Scientist: The target is a 2'-5' RNA ligase from Propionibacterium sp. oral taxon 192: MNWPGHGVLQIGVAPLEDWVRERNRFYDPGFVSKDPGFHHAHITVLAPLHEWNLGAISAIAQRTPPFDIVLNEVDVFRNGIIHLIPTPGAPLRELTRQVWAAHPSVVPNGAPSPTPHLTLDAVSTTVDLASTRRAIAALLPAHHHVFEMQLVWYESGNCHEMHRWRLGGHETMSP

The starting minibinder is: MKLEEIKLKNAKAEILVETPAEFKLKIESNGITYEIEIDYGEAPPAIALFRTEPGGEEELVMVLTPKQLKEFMEMVEEAMK

Backbone model:
């Protein structure tokens, strides 16, 4: 069985890139990209995407000022995904809300509010919240300036960047 | 392709959640409820399996990658030879 590929709109997080890339290698080497532009450490804005509104994404990126986040708190979701909670969350939630509103064919009625996070690990017989906290501790707190986002393709053996946008929240009109 | 259309010999399947961030499928068999969630924002995608016994609380059984699911199916196919 081969998993069909899909698009992901995401925010790469450079301080954690090497750590997350090696966790991807541990789980599935096919999700380690040869594309130097592909970010393994990321915060997902919207997935899965099979179609995307490039004009809307461009407009959203242009009107979203860059912002800073800190990644320090490690938690686990009910589904066993161990992750970092970015702080402050509000700029990420607002960016995500706008992107979701621009993709109504993907976002169904009653969709829960976004929960921005950066995935580190998944619970197993050898991995739990405590072991992941210890494994990532030397890299935390991680400070990151969010100034761009990327549309990427997720497919085993074929992960790559498709588009990239700089965040910019000001008008550049000349006198 | 649509999972809500799948009829299993001794199980009943229903899609519970279909959102941009997750997909949730309920499978009921022999009084036990299994739920499958897919998180498409993970690399590799994360497939969580939950189990609920009658009158019990939901328990996370495991988290799988698509590769691990494929490997499981290959093991089953080999055993059927």
């Amino acid at each position: 069985m081969n998993w069909p590929g899909h698009g992901v709109l995401q925010i790469g997080v450079a301080p954690l890139e090497d750590w997350v890339r090696e966790r991807n290698r541990f789980y599935d080497p096919g999700f380690v990209s040869k594309d130097p532009g592909f970010h393994h450490a990321h915060i997902t804005v919207l997935a899965p995407l099979h179609e995307w509104n490039l004009g809307a994404i461009s407009a959203i990126a242009q009107r979203t000022p860059p912002f800073d986040i800190v990644l320090n708190e490690v938690d686990v979701f009910r589904n066993g995904i161990i992750h970092l909670i970015p702080t402050p969350g509000a700029p990420l939630r607002e960016l995500t809300r706008q992107v979701w509103a621009a993709h109504p064919s993907v976002v169904p009625n009653g969709a829960p509010s976004p929960t921005p996070h950066l995935t580190l690990d998944a619970v197993s017989t050898t991995v739990d919240l405590a072991s992941t906290r210890r494994a990532i501790a030397a890299l935390l707190p991680a400070h990151h300036h969010v100034f761009e986002m990327q549309l990427v393709w997720y497919e085993s053996g074929n992960c790559h960047e498709m588009h990239r946008w700089r965040l910019g929240g000001h008008e550049t009109m000349s006198p | 392709m649509k999972l809500e259309e799948i009829k299993l010999k001794n199980a009943k399947a229903e899609i519970l959640v279909e959102t941009p961030a997750e997909f949730k499928l309920k499978i009921e068999s022999n009084g036990i409820t299994y739920e499958i969630e897919i998180d498409y924002g993970e690399a590799p995608p994360a497939i969580a399996l939950f189990r609920t016994e009658p009158g019990g609380e939901e328990e996370l059984v495991m988290v799988l990658t698509p590769k691990q699911l494929k490997e499981f199916m290959e093991m089953v196919e080999e055993a059927m030879k």

Where do they meet?

Colleague: The binder's loop around residues 40 to 45 lies against target W3, F31, I81, H117, T119 and Y154, while its strands cover target R78, N79 and A122. All structures and binding effects here are computed predictions, not measurements. We compare each design with the reference, the best so far.

Scientist: Binder A21, in a loop, grazes target A47. Does predicted binding rise after A21K?

Colleague: Yes, it rises sharply. Lysine hydrogen-bonds to the target's A47 backbone and rests against W100 and V106, probably because its long chain spans a gap alanine cannot. This becomes the reference.

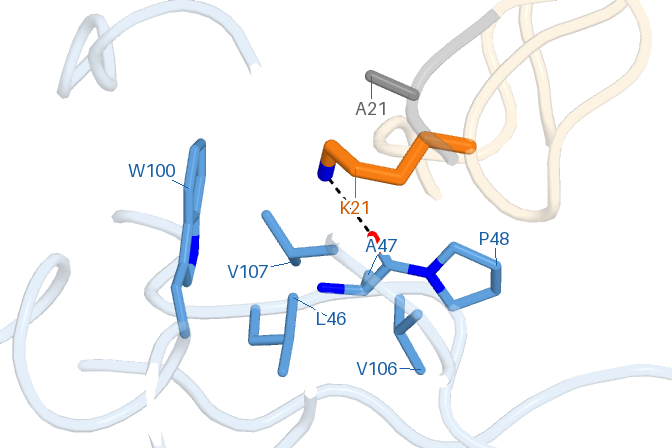
A21K near target A47, W100 and V106, with the old side chain gray, the new one orange and target residues blue. Here and below, any dashes link polar atoms that lie close in one sampled model; a bond that most other predictions lack is treated as absent in the text.

Scientist: Loop residue E42 hydrogen-bonds to target H117 and T119 and touches I81, while P45 meets target W3. Do E42Y and P45H together weaken predicted binding?

Colleague: Yes, they do. Tyrosine keeps only target I81, histidine moves to target Y27, I81 and A122, and the binder repositions. Lost hydrogen bonds or a reshaped loop could be responsible.

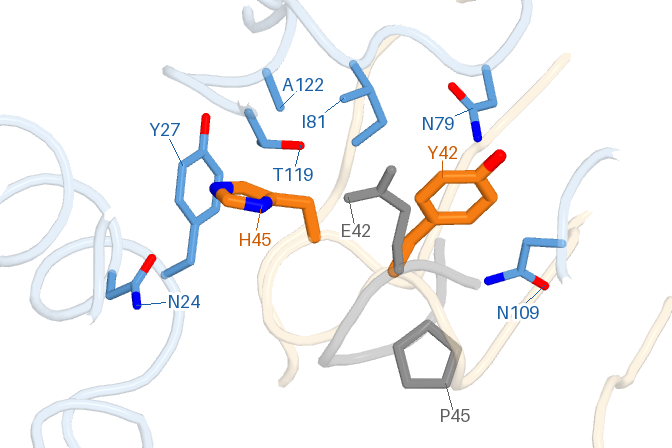
E42Y and P45H near target Y27, I81, T119 and A122.

Scientist: Loop residue E58 forms a salt bridge with target R78, and strand residue V63 touches target A122 and V123. Do E58Q and V63Q strengthen binding?

Colleague: No, predicted binding stays about the same. Q58 hydrogen-bonds to target R78, and Q63 to the backbone of target N79. A gain might offset a loss, but we can't separate them. Neither is kept.

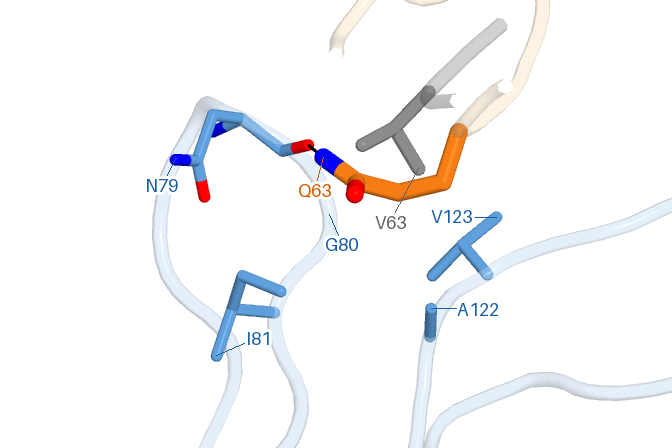
V63Q near target N79, G80, I81, A122 and V123.

Scientist: A46, on a binder strand, sits against target I81. Does predicted binding rise with A46S?

Colleague: No, it falls. Serine scarcely reaches target I81, and binder E42 loses that contact too. A hydroxyl may suit this nonpolar spot less well, though that is tentative.

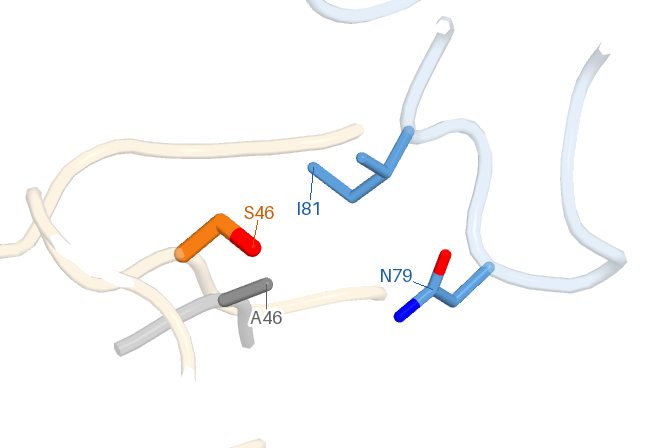
A46S beside target N79 and I81.

Scientist: Strand residue E37 pairs with target R78, and P45 touches target W3. Do E37K and P45F weaken binding?

Colleague: Yes, the predicted loss is large. K37 has no stable partner, F45 lies against target Y27, I81 and their neighbours, and the binder shifts. Both a positive charge near arginine and a bulkier loop are plausible causes.

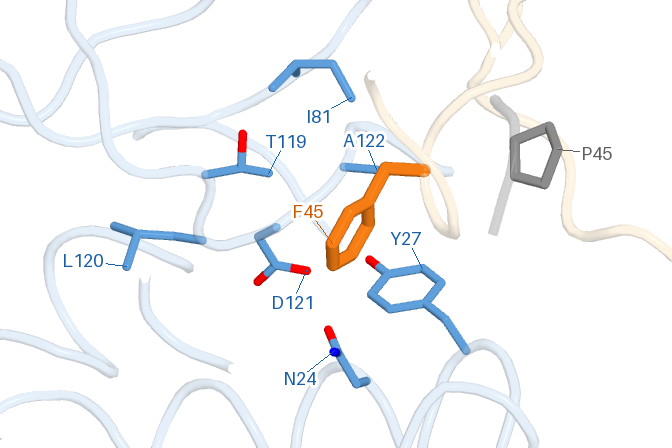
P45F near target Y27, I81, T119, D121 and A122, with the old binder overlaid on the new pose.

Scientist: Helix residue K70 touches target M1 and hydrogen-bonds to N2. Does K70R, combined with A46S beside target I81, strengthen binding?

Colleague: No, binding is predicted to weaken. Arginine retains only target M1, while serine still meets I81. A46S alone also does worse, so arginine need not be the cause.

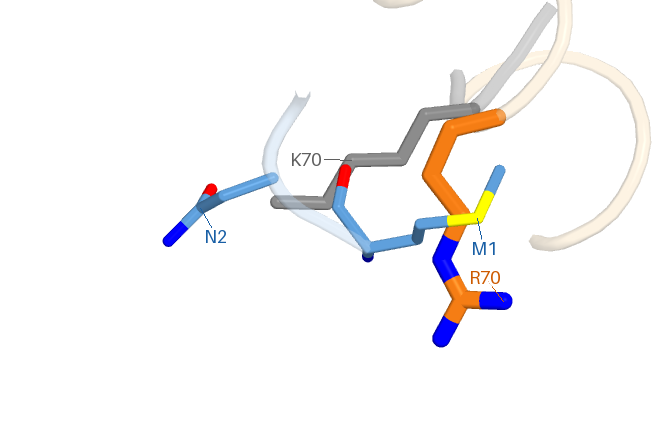
K70R beside target M1 and N2.

Scientist: Take E37, paired with target R78, and A46, against target I81. Does predicted binding rise after E37L and A46L?

Colleague: No, it falls steeply. L37 only brushes target R78 and N79, while L46 stays on I81. The missing salt bridge may matter, as may crowding at position 46.

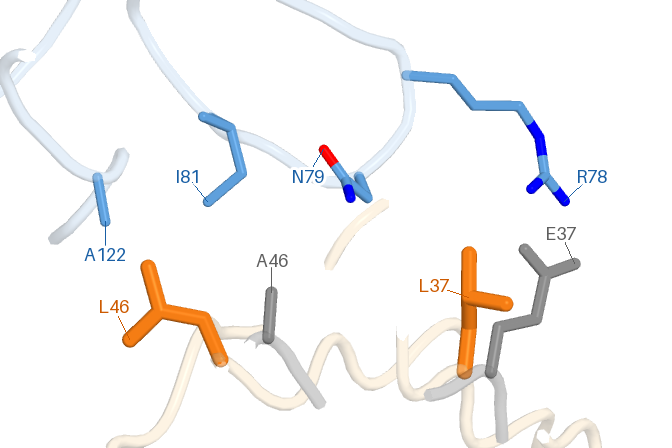
E37L and A46L near target R78, N79, I81 and A122.

Scientist: Strand residue E35 also forms a salt bridge with target R78. Does E35A weaken binding?

Colleague: Yes, in the prediction it does. Alanine makes no lasting target contact. That bridge also disappears in the E58Q and V63Q design without a net cost, so negative charge nearby may matter more than the particular pairing.

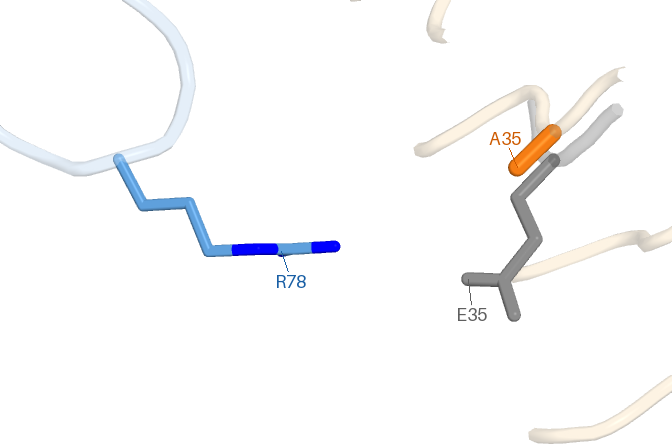
E35A near target R78.

Scientist: Strand residue L60 touches target N79, and K70 meets target M1 and N2. Do L60W and K70P strengthen binding?

Colleague: No, modelled binding gets weaker. Tryptophan finds no steady partner, and proline hardly reaches target M1. Losing leucine's fit could hurt, as could putting proline in a helix.

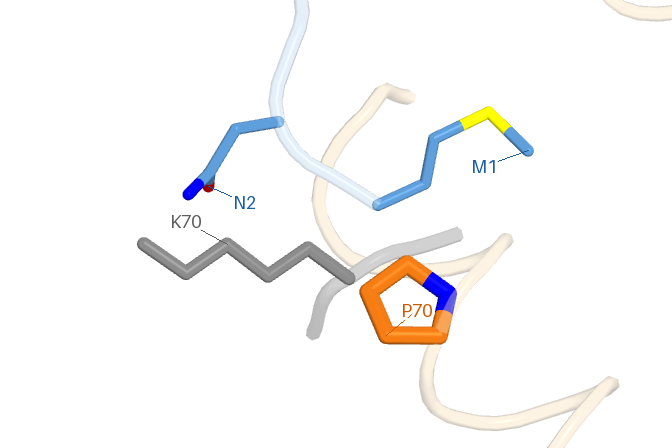
K70P near target M1 and N2.

Scientist: Back to E42, hydrogen-bonded to target H117 and T119. Does predicted binding rise with E42R alone?

Colleague: No, it drops a long way. Arginine touches target Y27 and T119 without those hydrogen bonds, and the binder moves. A long, positive hydrogen-bond donor apparently cannot replace a carboxylate acceptor here.

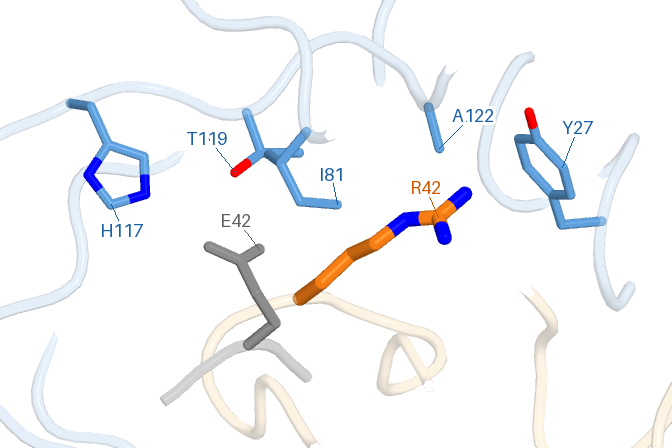
E42R near target Y27, I81, H117 and T119.

Scientist: Does E42V, at that same contact with target H117 and T119, weaken binding?

Colleague: Yes, greatly, according to the prediction. Valine touches only target T119, and the binder again settles differently. Tyrosine, arginine and valine all forfeit the hydrogen bonds, suggesting that glutamate anchors this loop.

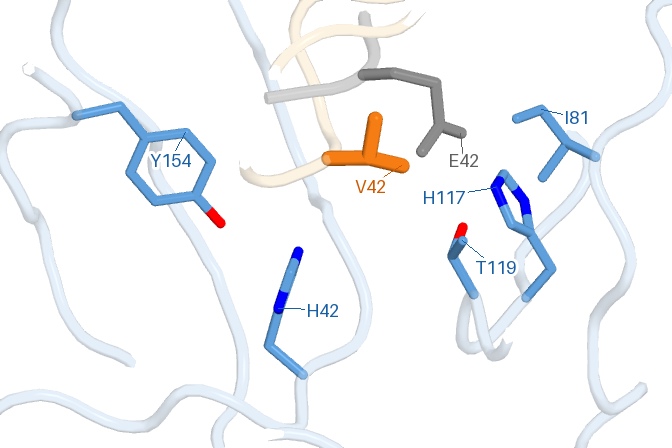
E42V near target H42, I81, H117, T119 and Y154.

Scientist: Does P45I alone, replacing the proline against target W3, strengthen binding?

Colleague: No, predicted binding is far weaker. Isoleucine leaves target W3 for Y27, I81, T119, D121 and A122, and binder K21 loses its bond to target A47 as the binder shifts. The histidine and phenylalanine designs behave similarly, so proline probably holds a loop shape that the wider interface depends on.

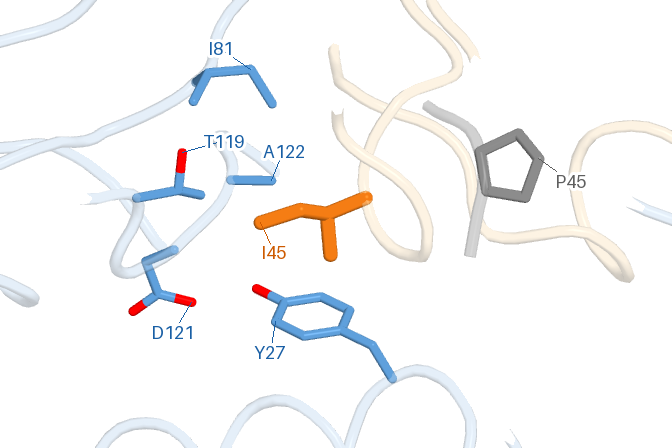
P45I near target Y27, I81, T119, D121 and A122, with the old binder overlaid on the new pose.

Scientist: E58 has its salt bridge to target R78. Does predicted binding rise after E58L?

Colleague: No, it falls. Leucine makes only a glancing contact with target R78. Glutamine keeps a hydrogen bond there in a design that holds level, so this position seems to need a polar partner for the arginine.

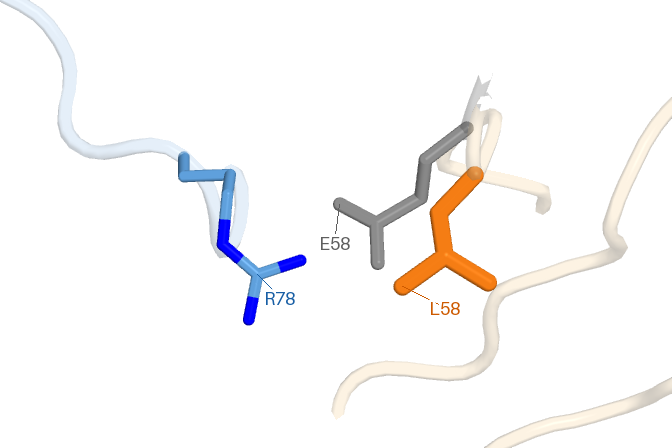
E58L beside target R78.

Scientist: V63 touches target A122 and V123, and K70 contacts target M1 and N2. Do V63N and K70W weaken binding?

Colleague: No, they are predicted to strengthen it. Asparagine hydrogen-bonds to the backbone of target N79 and V123, and its own backbone also bonds with V123. W70 has no consistent target contact. The new bonds are a plausible explanation, but glutamine makes similar ones in a design with no net gain, and neither mutation is tested alone. Both join K21 in the reference.

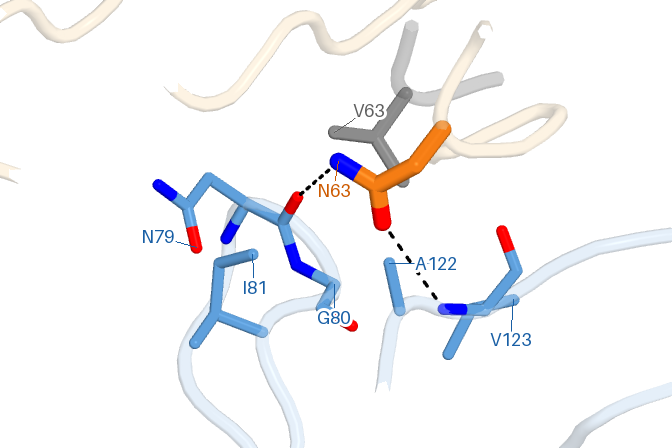
V63N near target N79, G80, I81, A122 and V123.

Scientist: In this reference, A46 still meets target I81. Does A46S strengthen binding here?

Colleague: No, predicted binding stays about the same, so alanine remains. Serine keeps the contact with target I81. Its earlier cost apparently depends on the surrounding design, for reasons the contacts leave unclear.

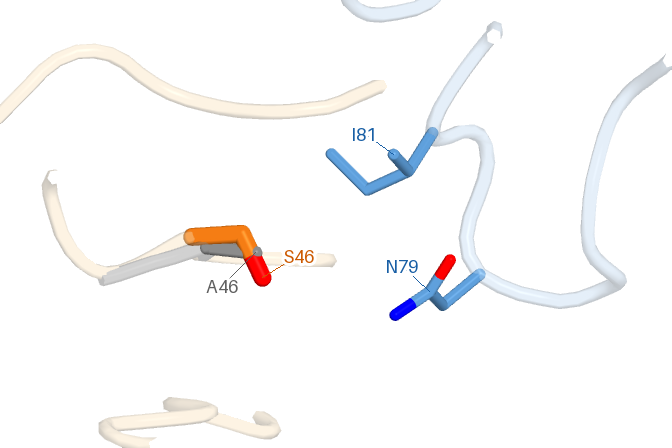
A46S in the updated reference, beside target N79 and I81.

Scientist: Which design comes out best overall?

Colleague: The one carrying A21K, V63N and K70W, with a confidently modelled interface and far better predicted binding than the start: MKLEEIKLKNAKAEILVETPKEFKLKIESNGITYEIEIDYGEAPPAIALFRTEPGGEEELVMNLTPKQLWEFMEMVEEAMK

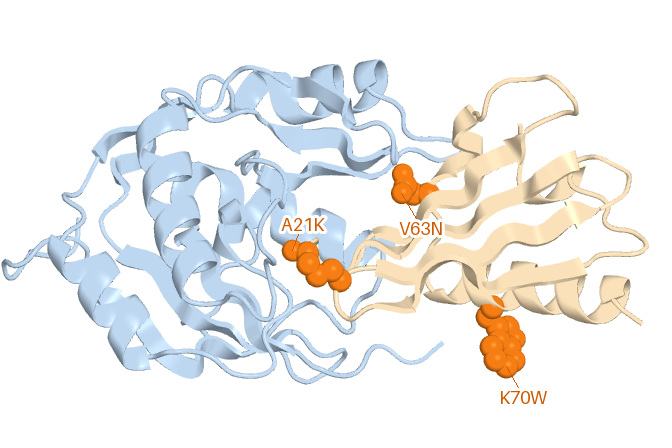
The final complex, with the target pale blue, the binder pale orange and side chains that differ from the start as orange spheres.

Scientist: So what does this target want from a binder?

Colleague: The predictions favor lysine at binder position 21, reaching the target's A47 backbone, glutamate at 42 for target H117 and T119, and proline at 45 against target W3. They favor acidic residues around target R78, at binder positions 35, 37 and 58, although the evidence for 37 comes only from paired mutations and glutamine may serve at 58.

More tentatively, they favor a small residue at 46 against target I81, leucine at 60 beside target N79, and asparagine at 63 for the target's backbone, accompanied by tryptophan at 70, which needs no direct contact. The main things to avoid are replacing binder E42 or P45 and stripping polar partners from target R78. Extra local contacts appear to be a poor trade when they pull the whole binder out of position.